A lone tryptophan sits in a helix near the end of our target, a lipoate--protein ligase sequence from the TACK group that may represent one domain of the enzyme. The binder is a nanobody of 117 residues. Every structure and verdict here is computed, and none has been measured in a laboratory.

The target: MKVIRSKAGKTLEIRLELDGNLIKEVEISGDFMVFPSDAIEELERKLKGRALGEHEGVVREVLRKAELVGITEDDIIDAIWDVAGS

The starting nanobody: QVQLVESGGGLVQAGDSLRLSCAASGRTDSISHMGWFRQAPGKERERVASIEWSSGITDYADSVKGRFTISRDNAKRTLYLQMNTLKPEDTAVYYCAALDENAQFYWGQGTQVTVSS

Structure prediction before any mutation:
């Protein structure tokens, strides 16, 4: 688990479990807001089973229809890369 | 193991273009993704652009979309970043990175890009 600071200064926490290069579990939290409120849970569900790196496209697709406040899609994509590379 | 060497950085004026290159060597046959990251003084490292090696699918940070283009030459094992319409906020050390099939990261030493106004 890593706590990552977004470019807007908000806190973004990522817990990532990998099985090889596959995402086994991912938890995304922080002091940002998202609308609809369940968009992050949908993202977590859609990321499970995907290869690391594919998360870029999944984040873009799931959050295209959502509104993020305090973080961006890039922040989430980058945070997952950072946690995986630590 | 994989070794990455960046080149092509320099000092340019706002509005100019630069092309960065990254030569990959060693055990490159298991690389799944490559990308460019940058770090400005006092800032955290951020992703600029990435490419899924086998498919060629790309992704760009919002701050560079429409200005930067990532590409690869599979035969030369070389990654490129074409940077057009450079702005002072693009000033950073640019790093090439690679990810293999075991989720192991490899990093280059970086090349400085400085954009003056």
């Amino acid at each position: 688990m890593k706590v990552i600071r977004s470019k807007a200064g908000k806190t973004l926490e990522i817990r990532l479990e990998l099985d090889g290069n596959l995402i086994k579990e991912v938890e995304i939290s922080g002091d940002f807001m998202v609308f609809p409120s369940d968009a992050i849970e949908e993202l977590e569900r859609k990321l499970k089973g995907r290869a690391l790196g594919e998360h870029e496209g999944v984040v873009r697709e799931v959050l295209r229809k959502a509104e993020l406040v305090g973080i961006t899609e890039d922040d989430i994509i980058d945070a997952i890369w950072d946690v995986a590379g630590s | 193991q994989v070794q990455l060497v960046e080149s092509g950085g320099g000092l340019v004026q706002a509005g100019d273009s630069l092309r960065l290159s990254c030569a990959a060597s060693g055990r490159t046959d298991s690389i799944s993704h490559m990308g460019w990251f940058r770090q400005a003084p006092g800032k955290e490292r951020e992703r600029v652009a990435s490419i899924e090696w086998s498919s060629g699918i790309t992704d760009y940070a919002d701050s560079v979309k429409g200005r930067f283009t990532i590409s690869r030459d599979n035969a030369k094992r070389t990654l490129y970043l074409q940077m057009n319409t450079l702005k002072p906020e693009d000033t950073a050390v640019y790093y090439c990175a690679a990810l293999d099939e075991n989720a192991q990261f490899y990093w280059g030493q970086g090349t400085q890009v400085t954009v003056s106004s």

Residues are numbered sequentially along each chain, not by an antibody scheme. Each round edits the parent sequence, meaning the best design so far, and is judged against it. At the outset, the nanobody has no reliably predicted position on the target.

## Round 1: H33F/S50A

What happens when the binder takes H33F in CDR1 and S50A in CDR2? The pair is inferior by the score. Both edits remove hydrogen-bonding groups, but neither version docks convincingly, so no particular contact can be blamed.

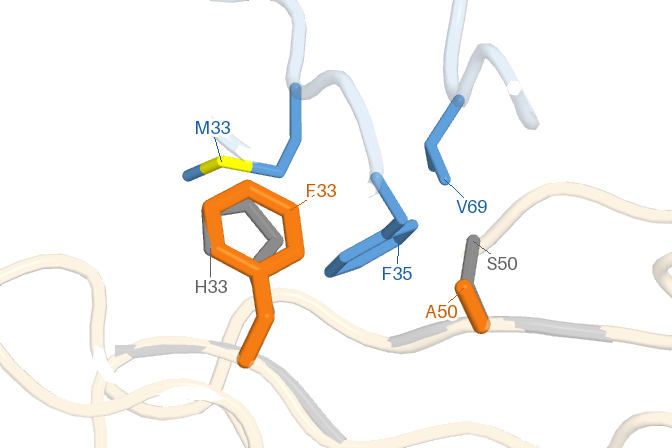
H33F/S50A near target M33, F35 and V69, with the old binder overlaid on the new pose, old side chains gray, new ones orange and target residues blue. Only one of the repeated predictions is pictured each time, with dashes for its possible hydrogen bonds; the text goes by what most predictions agree on, which may be fewer bonds.

## Round 2: H33Y/S50R

How do the same positions fare with H33Y/S50R? These edits are predicted to diminish binding. A phenol ring and a long, positive side chain offer new polar groups, yet the placement stays uncertain and their effects cannot be separated.

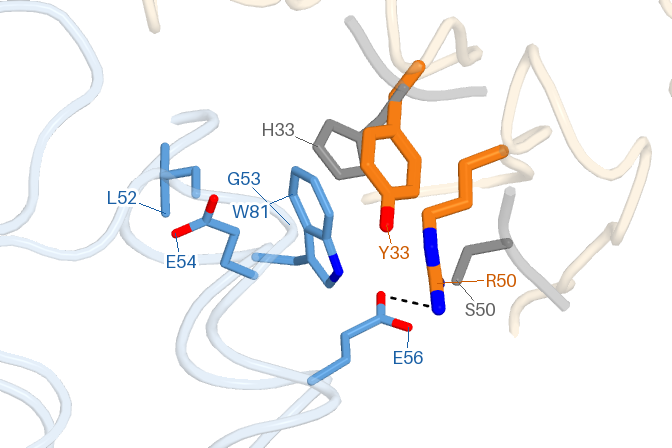
H33Y/S50R with target L52, G53, E54, E56 and W81.

## Round 3: D59T

What does D59T do in CDR2? It is expected to hurt. Threonine replaces a negative charge with a small, branched alcohol, but there are no dependable contacts to explain the result.

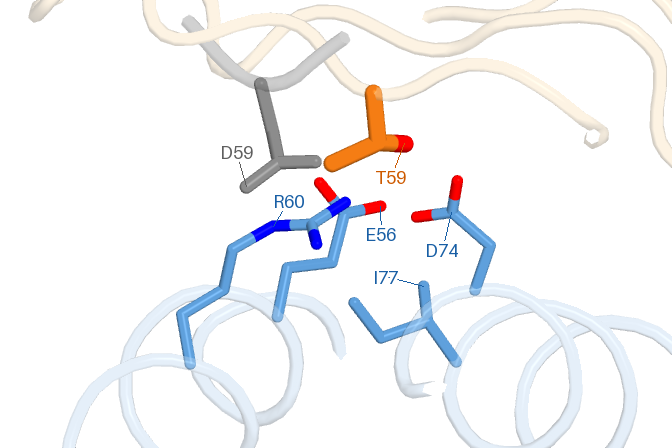
D59T with target E56, R60, D74 and I77.

## Round 4: F105N

How does CDR3 respond to F105N? The variant is inferior by the score. A hydrophobic ring gives way to a small polar amide, and the nanobody still finds no settled position.

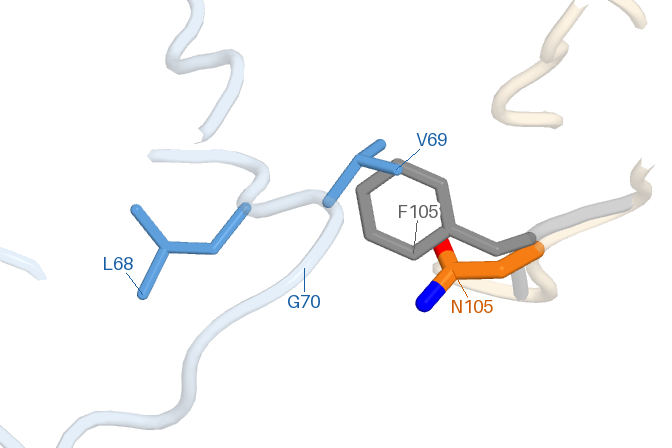
F105N near target L68, V69 and G70, with the old binder overlaid on the new pose.

## Round 5: S50L

What comes of S50L alone in CDR2? Binding is predicted to diminish. Leucine adds oily bulk and gives up serine's hydroxyl, though the uncertain docking leaves the cause open.

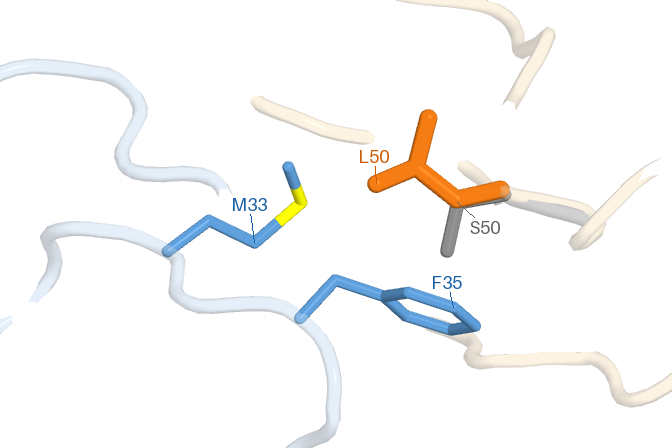
S50L near target M33 and F35, with the old binder overlaid on the new pose.

## Round 6: F105Y

And what of F105Y in CDR3? This edit is expected to hurt. It keeps the ring and adds only a hydroxyl, and no trustworthy arrangement emerges. The starting nanobody remains the parent sequence.

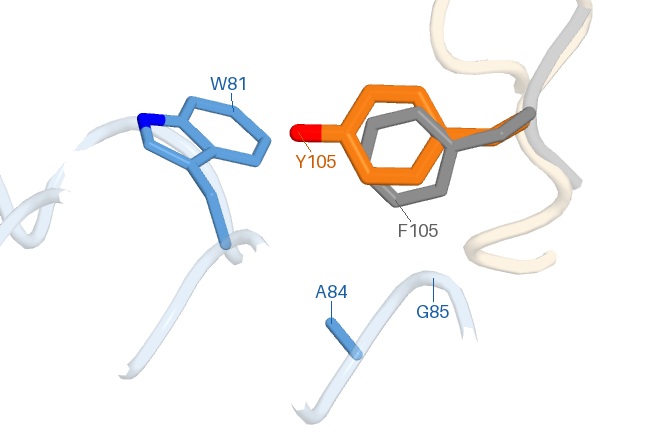
F105Y with target W81, A84 and G85.

## Round 7: E101D/F105I

What follows from two CDR3 edits, E101D/F105I? The modelled interface improves, and both pass into the parent sequence. The nanobody now docks convincingly, with its I105 against the target's tryptophan, W81, and its shortened acid, D101, grazing target N21 in a loop. A branched hydrocarbon plausibly suits the broad tryptophan ring, but because the edits arrive together, neither can claim the gain alone.

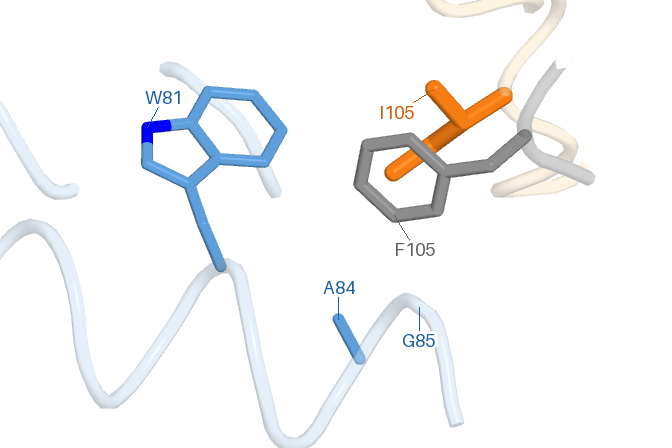
F105I with target W81, A84 and G85.

## Round 8: I105S

What if that CDR3 position shrinks, through I105S? The edit is predicted to diminish binding sharply. Isoleucine rests on target W81, whereas with serine the whole arrangement becomes uncertain. A small polar side chain probably leaves too little nonpolar surface against the ring.

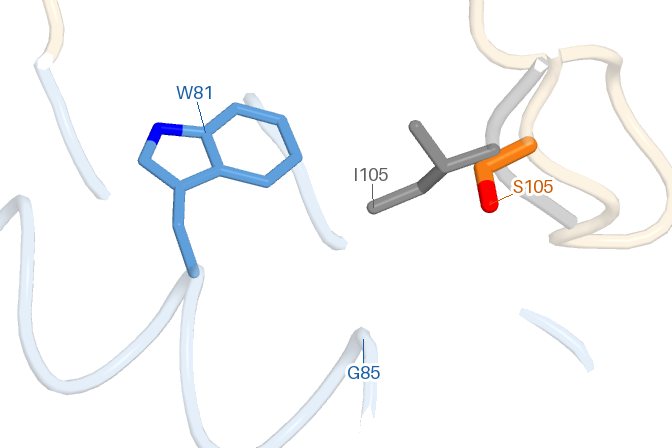
I105S near target W81 and G85, with the variant overlaid on the earlier pose.

## Round 9: L99I

How does a swap between isomers, L99I in CDR3, turn out? It is inferior by the score. The binder's leucine nestles against target L52 and W81, and isoleucine leaves the docking in doubt. The two are about equally hydrophobic, which suggests that shape matters here: isoleucine branches closer to the backbone.

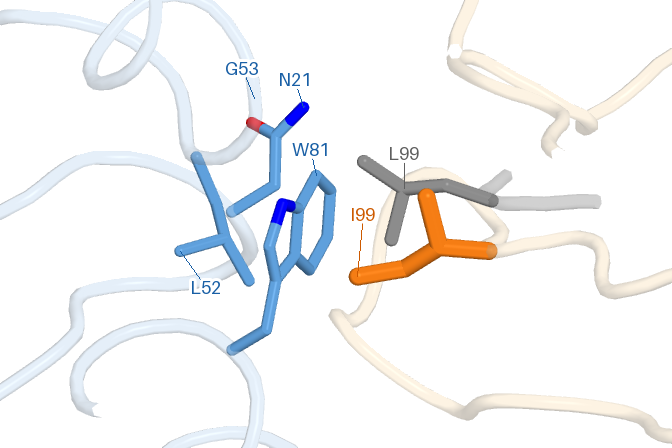
L99I with target N21, L52, G53 and W81.

## Round 10: H33W

What does H33W bring to CDR1? The modelled interface improves greatly, and W33 joins the parent sequence. Histidine lies against target G53 only. Tryptophan keeps that contact, extends to E56 and W81, and hydrogen-bonds to E56, while binder E52 comes to rest on target E54.

Glycine has no side chain, so it can leave room for a flat ring to lie close. Tryptophan seems to suit this spot by combining a broad face with a hydrogen-bond donor.

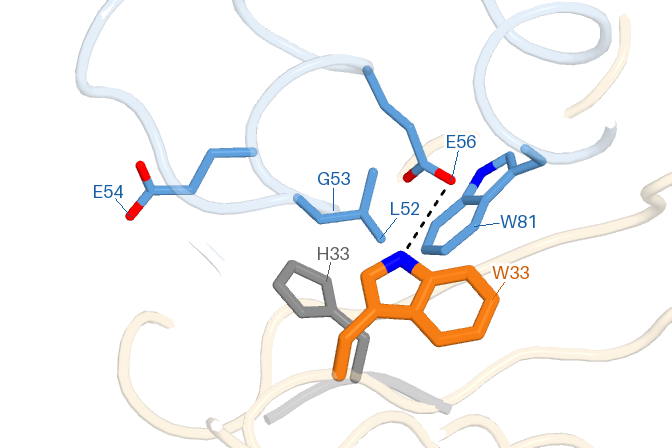
H33W with target L52, G53, E54, E56 and W81.

## Round 11: E52Q

What is the effect of E52Q in CDR2? It is predicted to boost binding and is carried forward. The binder's glutamate presses on target E54, bringing two negative charges together. Glutamine keeps the packing without the charge, so relief of repulsion is the likely explanation. Elsewhere, framework R47 settles against target E56, and binder K65 is no longer near the similarly positive target R60.

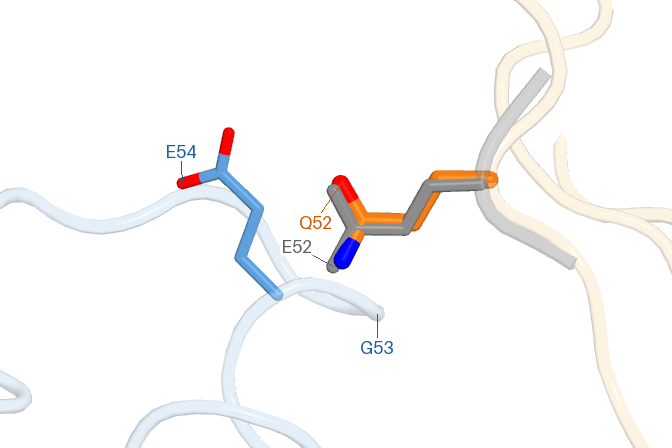
E52Q with target G53 and E54.

## Round 12: W33K

What happens with a positive charge in CDR1, from W33K? The variant is far inferior by the score. Tryptophan's contacts with target G53, E56 and W81 give way to an uncertain placement. Lysine could in principle pair with E56, but its thin, flexible chain apparently cannot replace the ring.

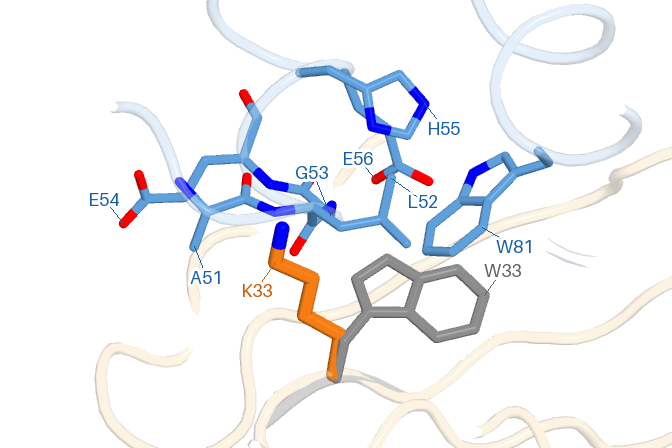
W33K near target G53, E56 and W81, with the variant overlaid on the earlier pose.

## Round 13: D101Y

How does the larger side chain of D101Y fare in CDR3? It is expected to hurt. Aspartate only brushes target N21, while tyrosine leans on it and makes a hydrogen bond between their backbones. However, framework F37 loses target W81, and binder K65 again approaches target R60. The local gain may come at the cost of a poorer fit overall.

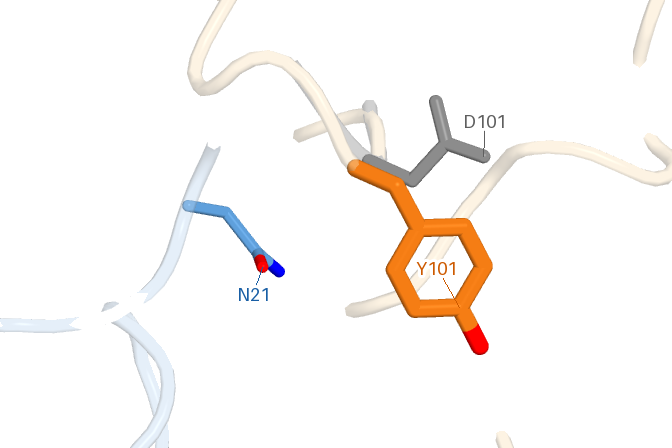
D101Y with target N21.

## Round 14: S32K

What does S32K change in CDR1? The modelled interface deteriorates. Serine and lysine both just skim target N21, and binder A103 gains a backbone hydrogen bond to that residue. These contacts do not account for the decline.

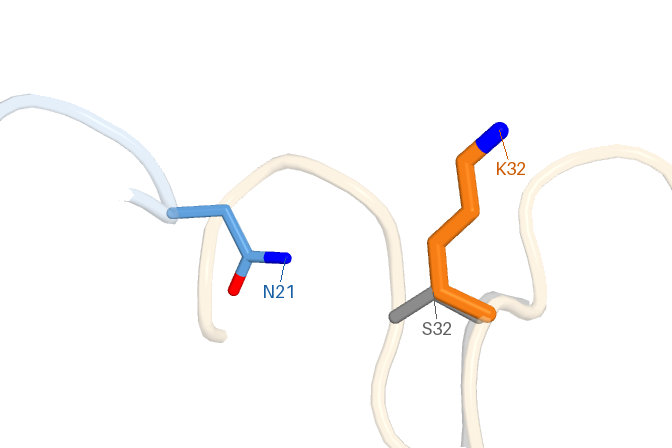
S32K with target N21.

## Round 15: W33I

How does W33I, an aliphatic option in CDR1, compare? It is predicted to diminish binding greatly. Isoleucine still touches target G53 and W81, but loses both the packing and the hydrogen bond with E56. Binder F37, R47 and Q52 also lose their packing on W81, E56 and E54 respectively, and binder K65 nears target R60. Hydrophobicity alone seems insufficient without tryptophan's reach and donor group.

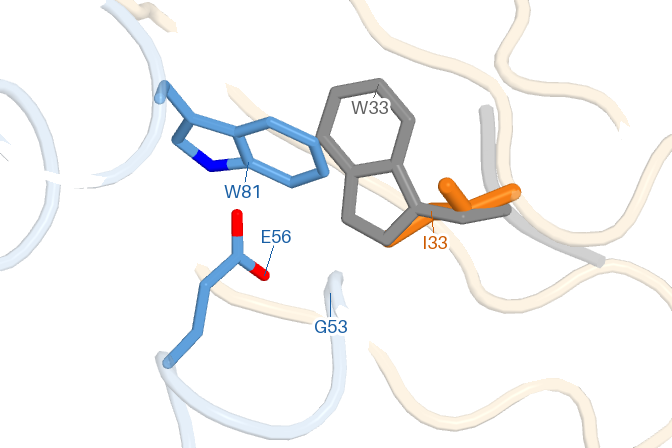
W33I with target G53, E56 and W81.

## Round 16: D59N

What results from removing a CDR2 charge with D59N? Predicted binding is essentially unchanged, and the parent sequence keeps D59. Aspartate forms a salt bridge with target R60 but sits near the negative E56 and D74. Asparagine avoids that repulsion, stays against E56, and hydrogen-bonds to R60 and the E56 backbone.

Binder D62 picks up a salt bridge to R60, though binder K65 also nears that arginine. Meanwhile binder R47 loses its packing and salt bridge with E56, and F37 leaves target W81. The gains and losses appear to cancel.

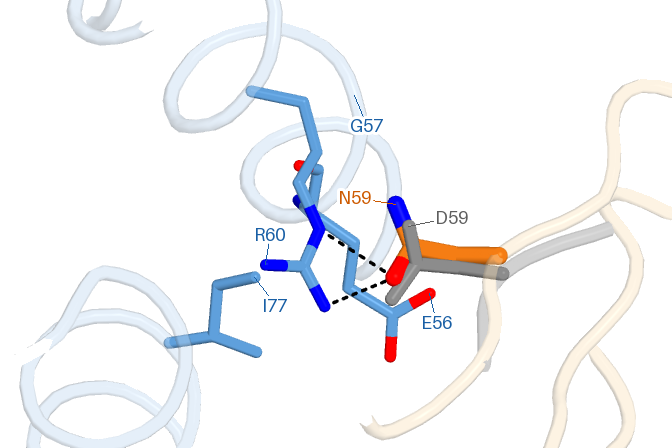
D59N with target E56, G57, R60 and I77.

## Round 17: A103T

What does A103T do in CDR3? The modelled interface deteriorates severely. Alanine sits against target N21, whereas threonine hydrogen-bonds to the backbone of G20 and N21, and binder F37 loses W81. The extra bulk may shift the nanobody, but F37 also loses this contact with the neutral D59N, so the contacts do not fully explain so large a drop.

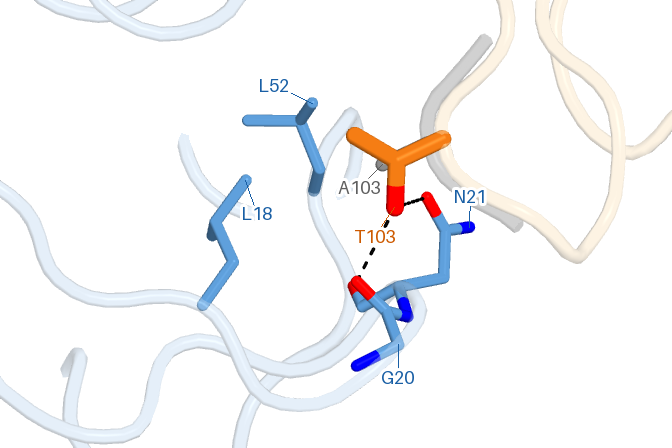
A103T with target L18, G20, N21 and L52.

## The design and its target

The best design comes from round 11 and carries H33W/E52Q/E101D/F105I. It is far superior to the start by the score, and its interface is predicted with confidence.

Its sequence: QVQLVESGGGLVQAGDSLRLSCAASGRTDSISWMGWFRQAPGKERERVASIQWSSGITDYADSVKGRFTISRDNAKRTLYLQMNTLKPEDTAVYYCAALDDNAQIYWGQGTQVTVSS

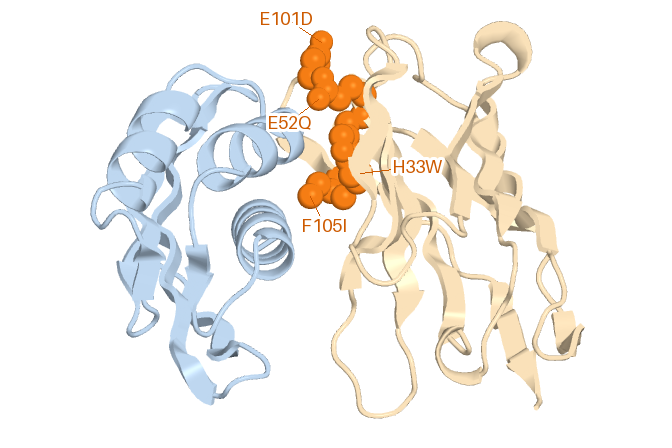
The whole final complex, with the target pale blue, the binder pale orange and the side chains that differ from the start as orange spheres.

The predictions favor a hydrophobic cluster around target W81, built from binder W33, F37, L99 and I105. Position 33 does best with tryptophan, which also covers target G53 and hydrogen-bonds to E56. Position 99 prefers leucine to its isomer, and isoleucine is the best-supported choice at 105.

Beside that cluster, the modelled interface is polar. Framework R47 forms salt bridges with target E56, D74 and D78, and binder S50 hydrogen-bonds to E56. Target R60 meets the backbone of binder Y60 and the side chain at 59, where aspartate and asparagine serve about equally. Opposite target E54, neutral glutamine is favored at binder position 52.

The predictions argue against lysine or isoleucine at 33, a small polar residue at 105, and a negative charge facing E54. Near target N21, they favor keeping the binder's small S32, D101 and A103, since each larger replacement tried there is expected to hurt, even when it adds hydrogen bonds.